# Interface mutations in a minibinder for a DUF4360 protein

The target is a bacterial DUF4360 domain-containing protein.

Target sequence: MTWLLRSLLACAGLLCLPAQAQESNGCPAGSYSVISSPDGTTLSILFDQFTVANNANAVSGAQRKVCRITSPLNLPAGYSIGVYRVDYRGFAKLAAKQETALDVQYFLGPRDNAHGRAFKRKIKGPHENDYLFTENIGAGQMKRVGCGAAARLDVSITLSLDGELRRGAAMASLDTTDAAPGAALVYHLNLKPCPS

Starting binder: MSEGDHRAEVRVFQGGELVIDFDVEVDEDEDIDFDGKKPSVPFPSLDALFDVVDKAIDQLEKKFKENPDLFRPDGPPIELEV

The two are predicted to dock like this:
């Protein structure tokens, strides 16, 4: 959807001067934390500033924010690792005919031979509440890394607003509370000994 | 055989070179799940990698809305230039 608007605005020469919001960084330096559990079975990402919002009278500011993070995964020698579940949570306030989309993508493995997945979820207004989504990865779909290869997780998270944004103020965020430390994204990791 | 078995092999090219080869599935909520791996060609940055993924997913969403029948396991791979 966002590409279609950019493409259309580019083709009319004199009259296609786009005023669309540019993508912005959803996790500027110092605005997020990546925390591994002591047993290595979870990797949690917490955000201070990962919010998209507009005002009711104009479509302005960033309607789309992207966060990209690399995290090494510290494995005990002789183990493999796979992602079997991703939880993501936040808050959304949407009028009728407004929506937010959350697109989570990751690659697991060494830089030149990683396995990737992508998940997208939408919330359609009217809506004014917390959200929690859980992506389960079945054992047959789970890819494993380790056993002599570096384990690292590269993540891209896109949060966006769409629809009739002049209809009312809209906002969406990943993790809306600083008062209770909670992770916006939690990667659940299965550790398994390597085959002999 | 159930309705909604929308799966395909996808090959993504940048400047005529294959940069990602993956299997894709479109679920009932029109979400695109993929399971694949990068070729050995390194990307210069995370932005370069994920810009390719984003463009590929955008093109696949458009193709699915226009013609879901392209997403079939017995069909030819879907080739994308990003």

All structures here are computed rather than measured, so every effect on binding is a prediction.

## Helix 1 and strand 4

The binder mutant Asp33Glu/Phe50Tyr ranks about level with the starting design, which remains the reference. On helix 1, Tyr50 keeps much of the phenylalanine's packing and hydrogen-bonds to the backbone of target Asp154 and Val155. On strand 3, the longer Glu33 forms salt bridges with target Arg117 and Arg121 but approaches the like-charged Glu135. Binder Asp31 and Asp54 lose salt bridges, so gains and losses may cancel.

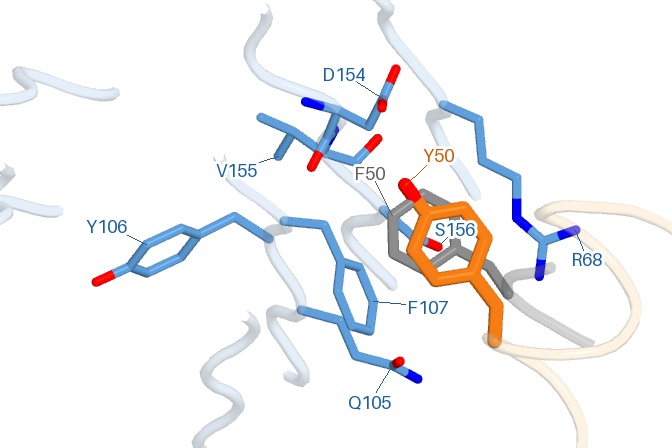
Phe50Tyr is shown near target Arg68, Asp154 and Val155, with the old side chain gray, the new one orange and target residues blue. In every panel, a dashed line is a polar contact in that particular model; only those that persist from model to model count as bonds in the text.

Asp33Ala/Lys38Tyr/Asp54Pro is predicted to be harmful. In the reference, binder Lys38 lies against target Phe107 and Ala114, and Asp54 pairs with target Arg68. The mutant cannot be placed reliably, so its contacts are unknown. Proline may distort helix 1, but its effect is not isolated.

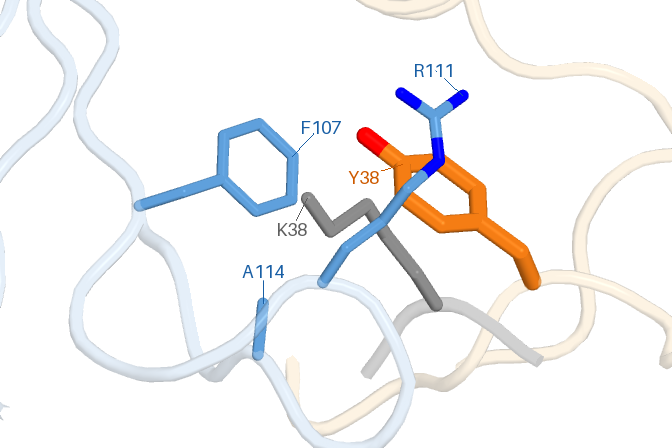
Lys38Tyr is shown with target Phe107, Arg111 and Ala114.

Lys37Leu, on strand 4, ranks far better and becomes the reference. The lysine rests against target His115, whereas the leucine meets target Phe107 and Ala114 and forms backbone hydrogen bonds with Asn113 and Ala114. The binder shifts, and its Ile32 pairs with the backbone of target Ala118. A nonpolar side chain probably suits the Phe107 ring better than a charged one does.

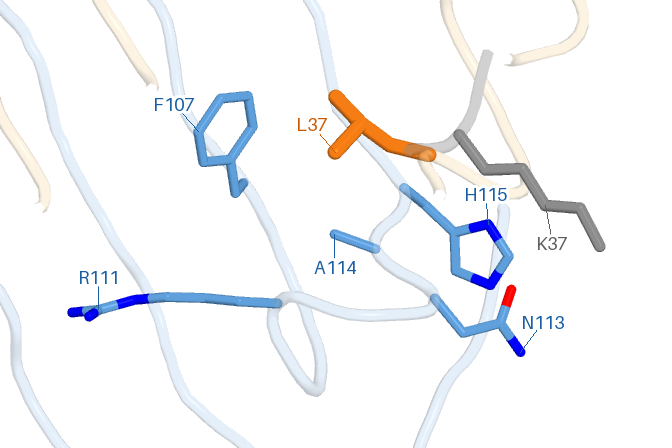
Lys37Leu is shown with target Phe107, Asn113, Ala114 and His115.

## Helix 1 and strand 3

Computed binding goes down with Asp54Phe/Asp58Leu/Glu61Tyr. These helix acids form salt bridges in the reference, Asp54 with target Arg68 and the others with target Lys120. Phe54 and Tyr61 merely rest against target Gln105 and Lys120, and Leu58 finds no lasting partner. Nonpolar bulk appears to be a poor substitute for charge pairing on this basic surface.

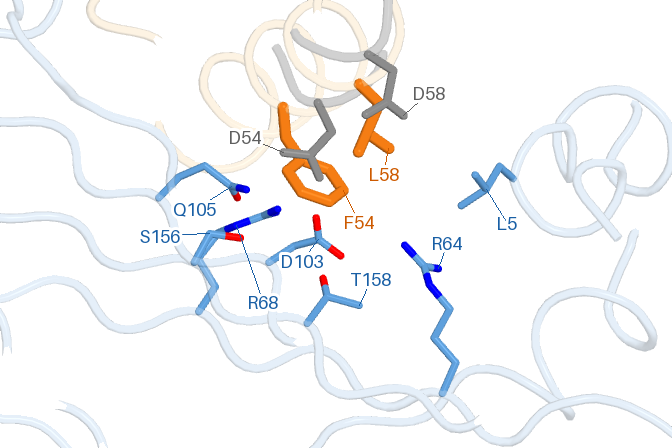
Asp54Phe and Asp58Leu are shown with target Arg64, Arg68 and Gln105.

The calculation strongly disfavors Phe34Trp/Asp58Tyr. Trp34 keeps the backbone bond to target Gly116, but its packing moves from Arg117 toward Ala114. Tyr58 gives up the salt bridge to target Lys120, and binder Ile57 loses touch with target Ala118. The larger ring may fit poorly beside the paired strands.

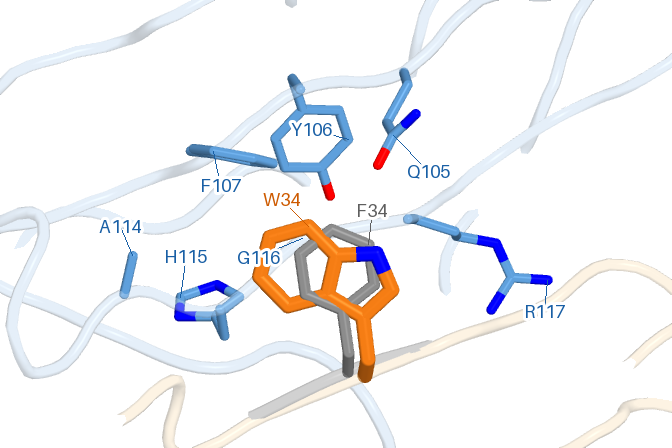
Phe34Trp is shown with target Phe107, His115 and Gly116.

Leu37Lys/Phe50Leu/Ile57Glu ranks far worse. It restores the lysine already disfavored at position 37, shrinks the side chain lying across target Asp154 to Ser156, and puts a charge where Ile57 touches target Ala118. The reversal plausibly contributes, although no dependable model of the complex shows how.

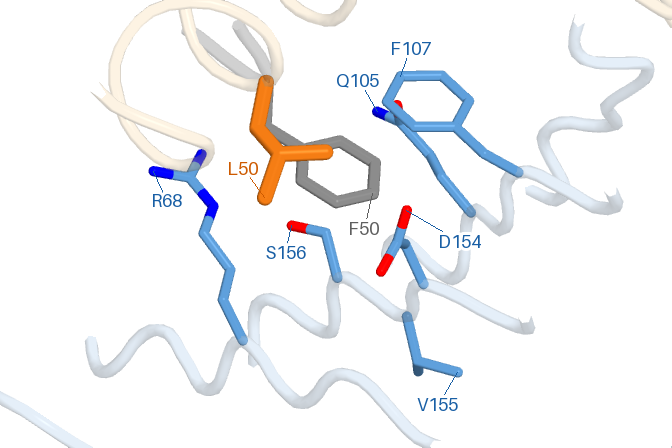
Phe50Leu, laid onto the reference pose, is shown with target Arg68, Phe107 and Val155.

Phe34Gln/Phe50Leu is predicted to be very harmful. Both original rings contact target Phe107, and removing them together may leave too little nonpolar contact to hold this arrangement. The mutant's position on the target is uncertain, so the explanation is tentative.

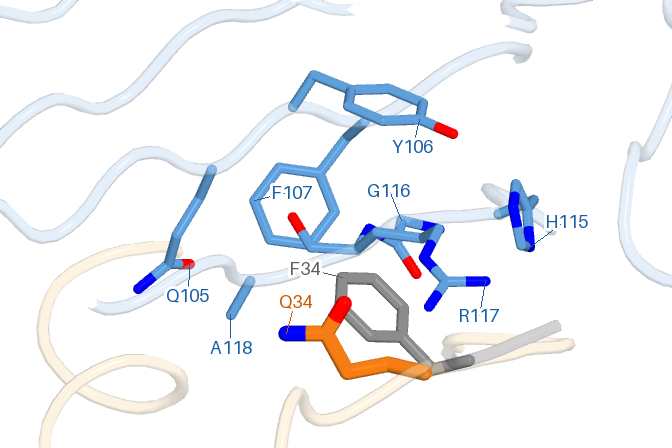
Phe34Gln is shown with target Phe107, Gly116 and Arg117.

## Strand 3 and the adjoining loop

Gly36Lys leaves computed binding about unchanged and is not kept. Either residue at this loop position hydrogen-bonds to target Ala114 through the main chain. The added side chain gains no contact, which probably explains the indifference.

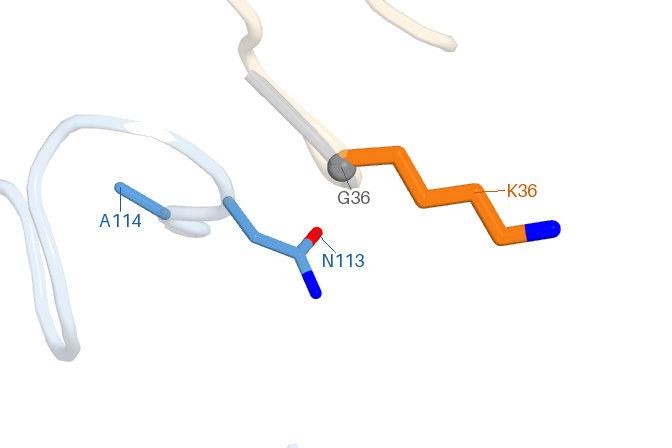
Gly36Lys is shown with target Asn113 and Ala114.

Ile32Lys/Phe34Leu/Asp58Tyr is predicted to be harmless, and the reference stands. Positions 32 and 34 keep their backbone bonds to target Ala118 and Gly116, although Leu34 now packs only against target Phe107 and Tyr58 again lacks a partner. Since Asp58Tyr is tolerated here, tryptophan is the likelier cause of the Phe34Trp/Asp58Tyr result.

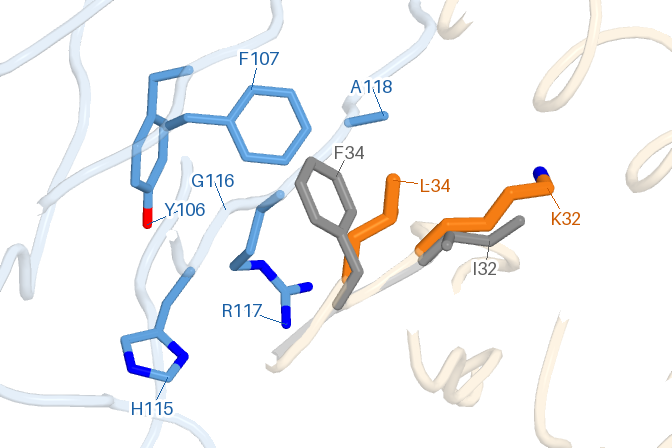
Phe34Leu and Ile32Lys are shown with target Phe107, Gly116 and Ala118.

Asp33Gln/Phe34Thr/Asp35Glu is favored by the calculation and joins Leu37 in the new reference. The strand pairing shifts: position 34 changes its backbone partner from target Gly116 to Ala118, and binder Leu37 takes over Gly116. Thr34 also hydrogen-bonds to the Ala118 backbone through its hydroxyl. Gln33 trades salt bridges with target Arg117 and Lys143 for a bond to the target Lys120 backbone, while Glu35 leaves Lys143 and pairs with Arg117. Threonine's preference for strands may support this alignment, but the gain belongs to the mutations jointly.

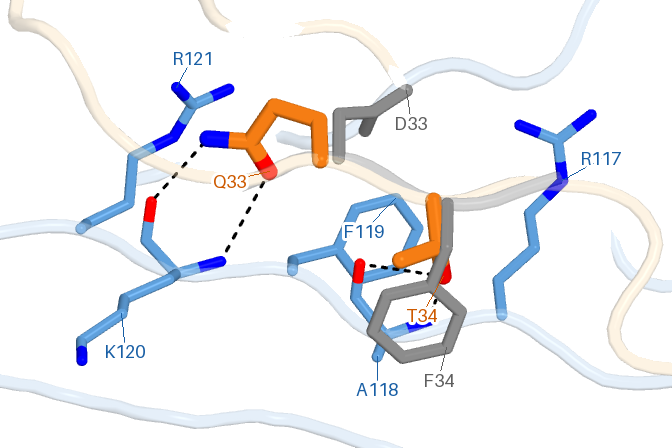
Phe34Thr and Asp33Gln are shown along target Arg117 to Arg121, with the earlier binder laid onto the mutant's pose.

## Helix 1 and the neighboring strands

With Leu49Arg/Phe50Met/Ile57Met, computed binding falls. Arg49 stays against target Phe107 and adds a salt bridge to Asp154 and a bond to the Arg111 backbone. Met57 packs more closely than isoleucine, reaching target Ala118 and Phe119, while Met50 loses the contact with Phe107. The added contacts do not account for the drop, though partly burying arginine's charge could be costly.

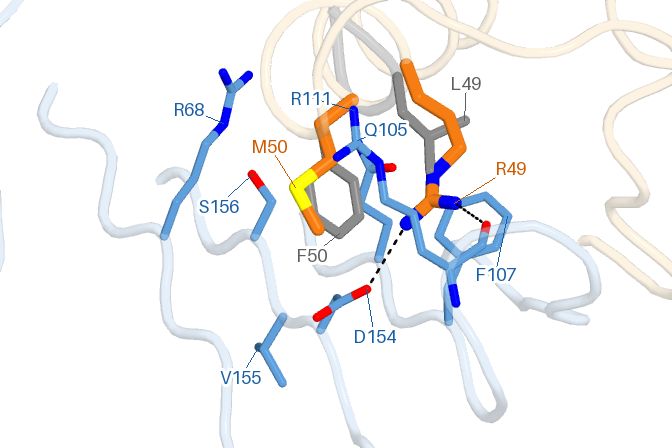
Phe50Met and Leu49Arg are shown with target Phe107, Arg111 and Asp154.

Glu35Gln/Asp47His ranks alongside the reference and is not carried forward. Both positions give up salt bridges but keep their partners: Gln35 still lies against target Arg117 and Gln141, and His47 hydrogen-bonds to target Arg68. These polar contacts, together with a new salt bridge from binder Asp31 to target Arg121, may compensate.

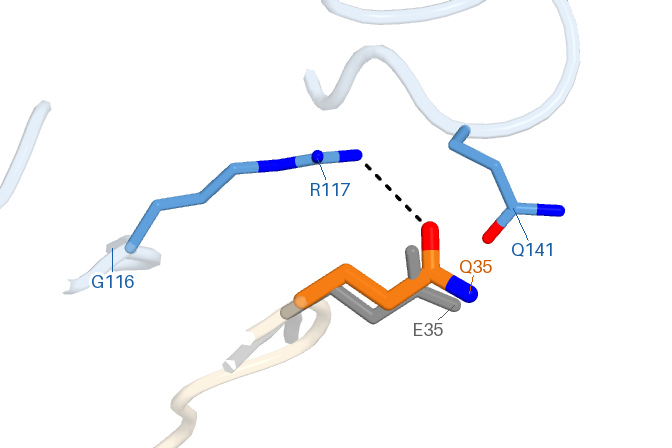
Glu35Gln is shown with target Arg117 and Gln141.

Asp31Asn/Lys38Leu/Val53Ile is disfavored by the calculation. Asn31 replaces a salt bridge to target Lys122 with a bond to its backbone. Leu38 touches target His115 but cannot make lysine's hydrogen bond to target Asn113, while Ile53 keeps valine's partners on the helix face. Binder Glu35 also loses its salt bridge, so weaker polar pairing is a plausible cause.

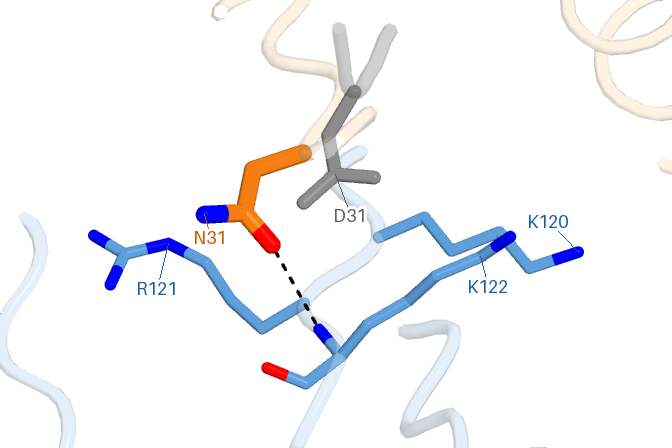
Asp31Asn is shown with target Lys120, Arg121 and Lys122.

For Leu37Val/Lys38Arg, computed binding goes down sharply. Val37 retains leucine's contacts with target Phe107, Gly116 and Arg117. Arg38 loses the hydrogen bond to target Asn113 and only grazes Ala114 and His115. The shorter valine may fill its space less well, but the contacts do not fully explain so large an effect from conservative changes.

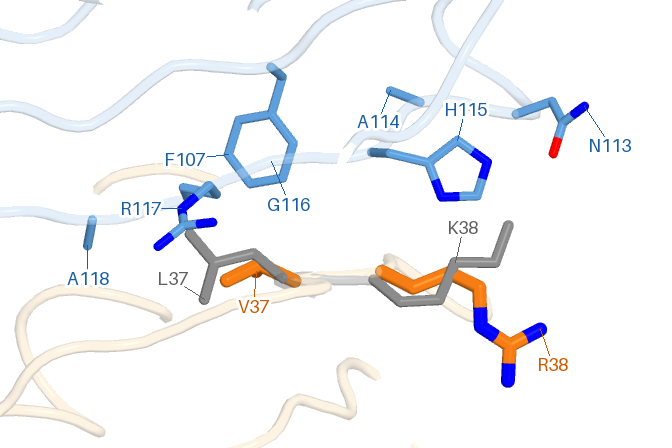
Leu37Val and Lys38Arg are shown with target Phe107, Asn113 and Gly116.

Phe50Thr is predicted to be harmless, leaving the reference in place. The phenylalanine spreads across target Arg68, Gln105, Phe107 and Asp154 to Ser156. Threonine covers only Gln105 and Ser156 but hydrogen-bonds to Arg68, and binder Leu46 gains contact with Arg68 and Phe107. The polar bond and the neighbor's packing may make up for the missing ring.

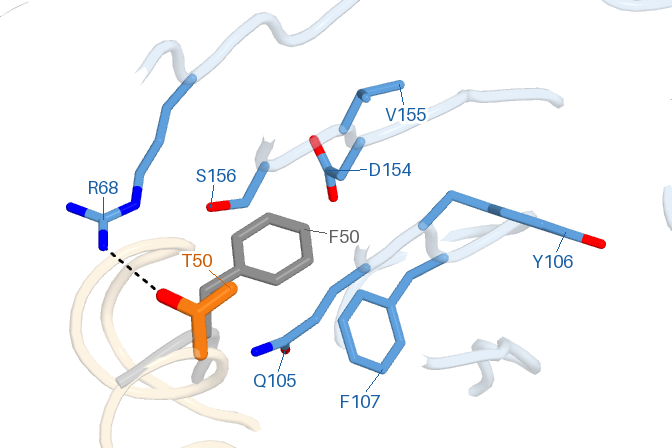
Phe50Thr is shown with target Arg68, Gln105, Phe107 and Ser156.

Asp31Gln/Glu61Trp ranks worse. The acids, on strand 3 and helix 1, pair with target Lys122 and Lys120 respectively. Gln31 instead touches target Arg121 and bonds to the Lys122 backbone, while Trp61 hardly reaches the target. As in the Asp31Asn mutant, removing negative charge beside this basic stretch is a likely cost.

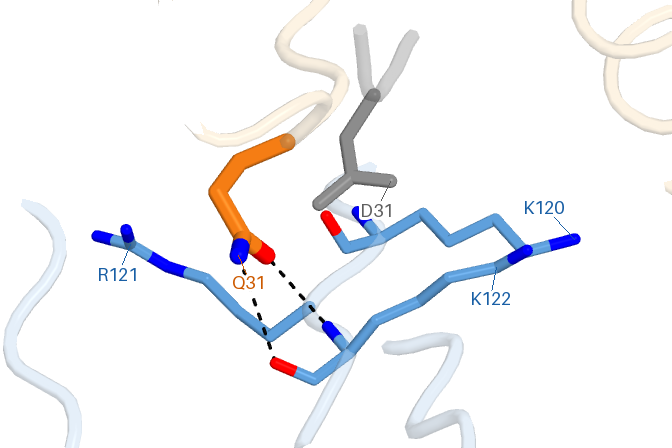
Asp31Gln is shown with target Lys120, Arg121 and Lys122.

Gln33Ser/Glu35Asp is predicted to be helpful and becomes the reference. Ser33 gives up glutamine's bond to the target Lys120 backbone, settling against Phe119 and hydrogen-bonding to Arg121. Asp35 loses contact with target Gln141 but keeps the Arg117 salt bridge. Binder Asp31 and Ile32 gain hydrogen bonds too, which suggests that the shorter side chains let strand 3 sit more snugly.

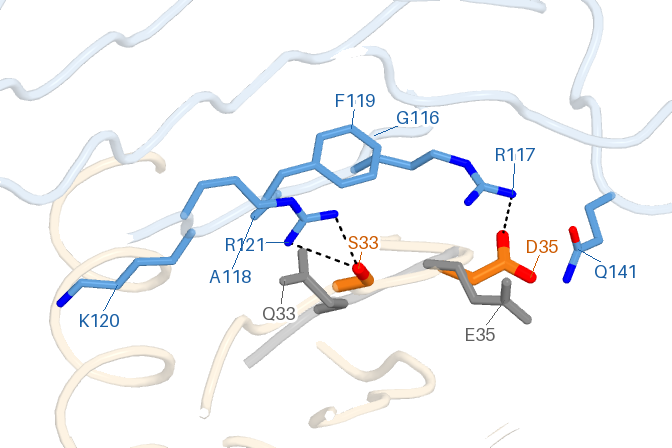
Gln33Ser and Glu35Asp are shown with target Arg117, Phe119, Arg121 and Gln141.

The helix mutant Leu46Tyr/Asp54Ser/Ile57Tyr ranks far worse. Where Leu46 touches only target Asp154, Tyr46 also reaches Phe107, Arg111, Ala114 and Arg152, and Tyr57 adds a bond to the target Ala118 backbone. However, Ser54 loses the salt bridges to target Arg64 and Arg68, and binder Ile32 and Ser33 lose their bonds to target Arg121. The missing charge, a strand disturbed by the bulky rings, or both may outweigh the extra packing.

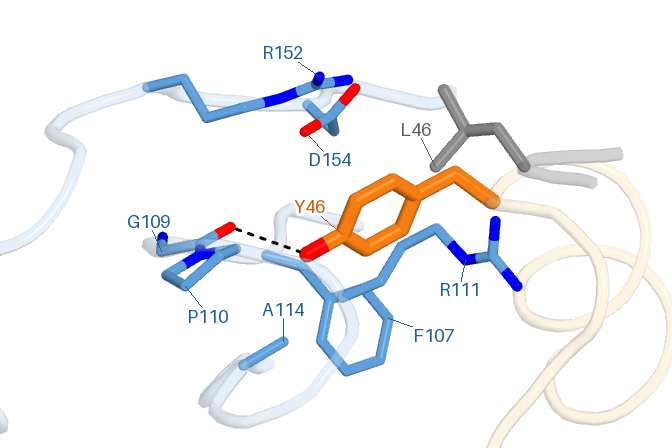
Leu46Tyr is shown with target Phe107, Arg111, Arg152 and Asp154.

## The whole interface

The best design carries Asp33Ser/Phe34Thr/Lys37Leu, with position 35 back at its original aspartate. It ranks far better than the start, and its interface is predicted with confidence.

Final binder: MSEGDHRAEVRVFQGGELVIDFDVEVDEDEDISTDGLKPSVPFPSLDALFDVVDKAIDQLEKKFKENPDLFRPDGPPIELEV

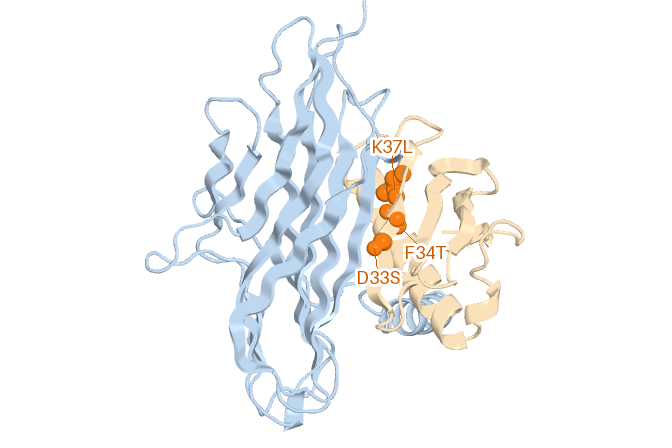
The final complex is shown with the target pale blue, the binder pale orange and the side chains that differ from the start as orange spheres.

The predictions favor a binder that pairs its backbone with target Gly116, Ala118 and Lys120 through positions 37, 34 and 32. Leucine at 37, against target Phe107, is the only gain traced to a single mutation. Small polar residues suit binder positions 33 and 34, alongside Asp35 facing target Arg117 and Lys38 reaching target Asn113.

On helix 1, the favored design covers target Phe107 with nonpolar residues at 49, 50 and 53, although position 50 also accepts tyrosine or threonine. Binder acids at 31, 54 and 61 complement target Arg64, Arg68 and the Lys120 to Lys122 stretch, while those at 35, 47 and 58 appear more replaceable.

The calculations disfavor lysine at 37 and, on the evidence of combined mutations, tryptophan at 34, valine at 37 with arginine at 38, and the loss of the acids at 31, 54 and 61. Larger helix side chains that add contacts bring no predicted benefit in the combinations tested.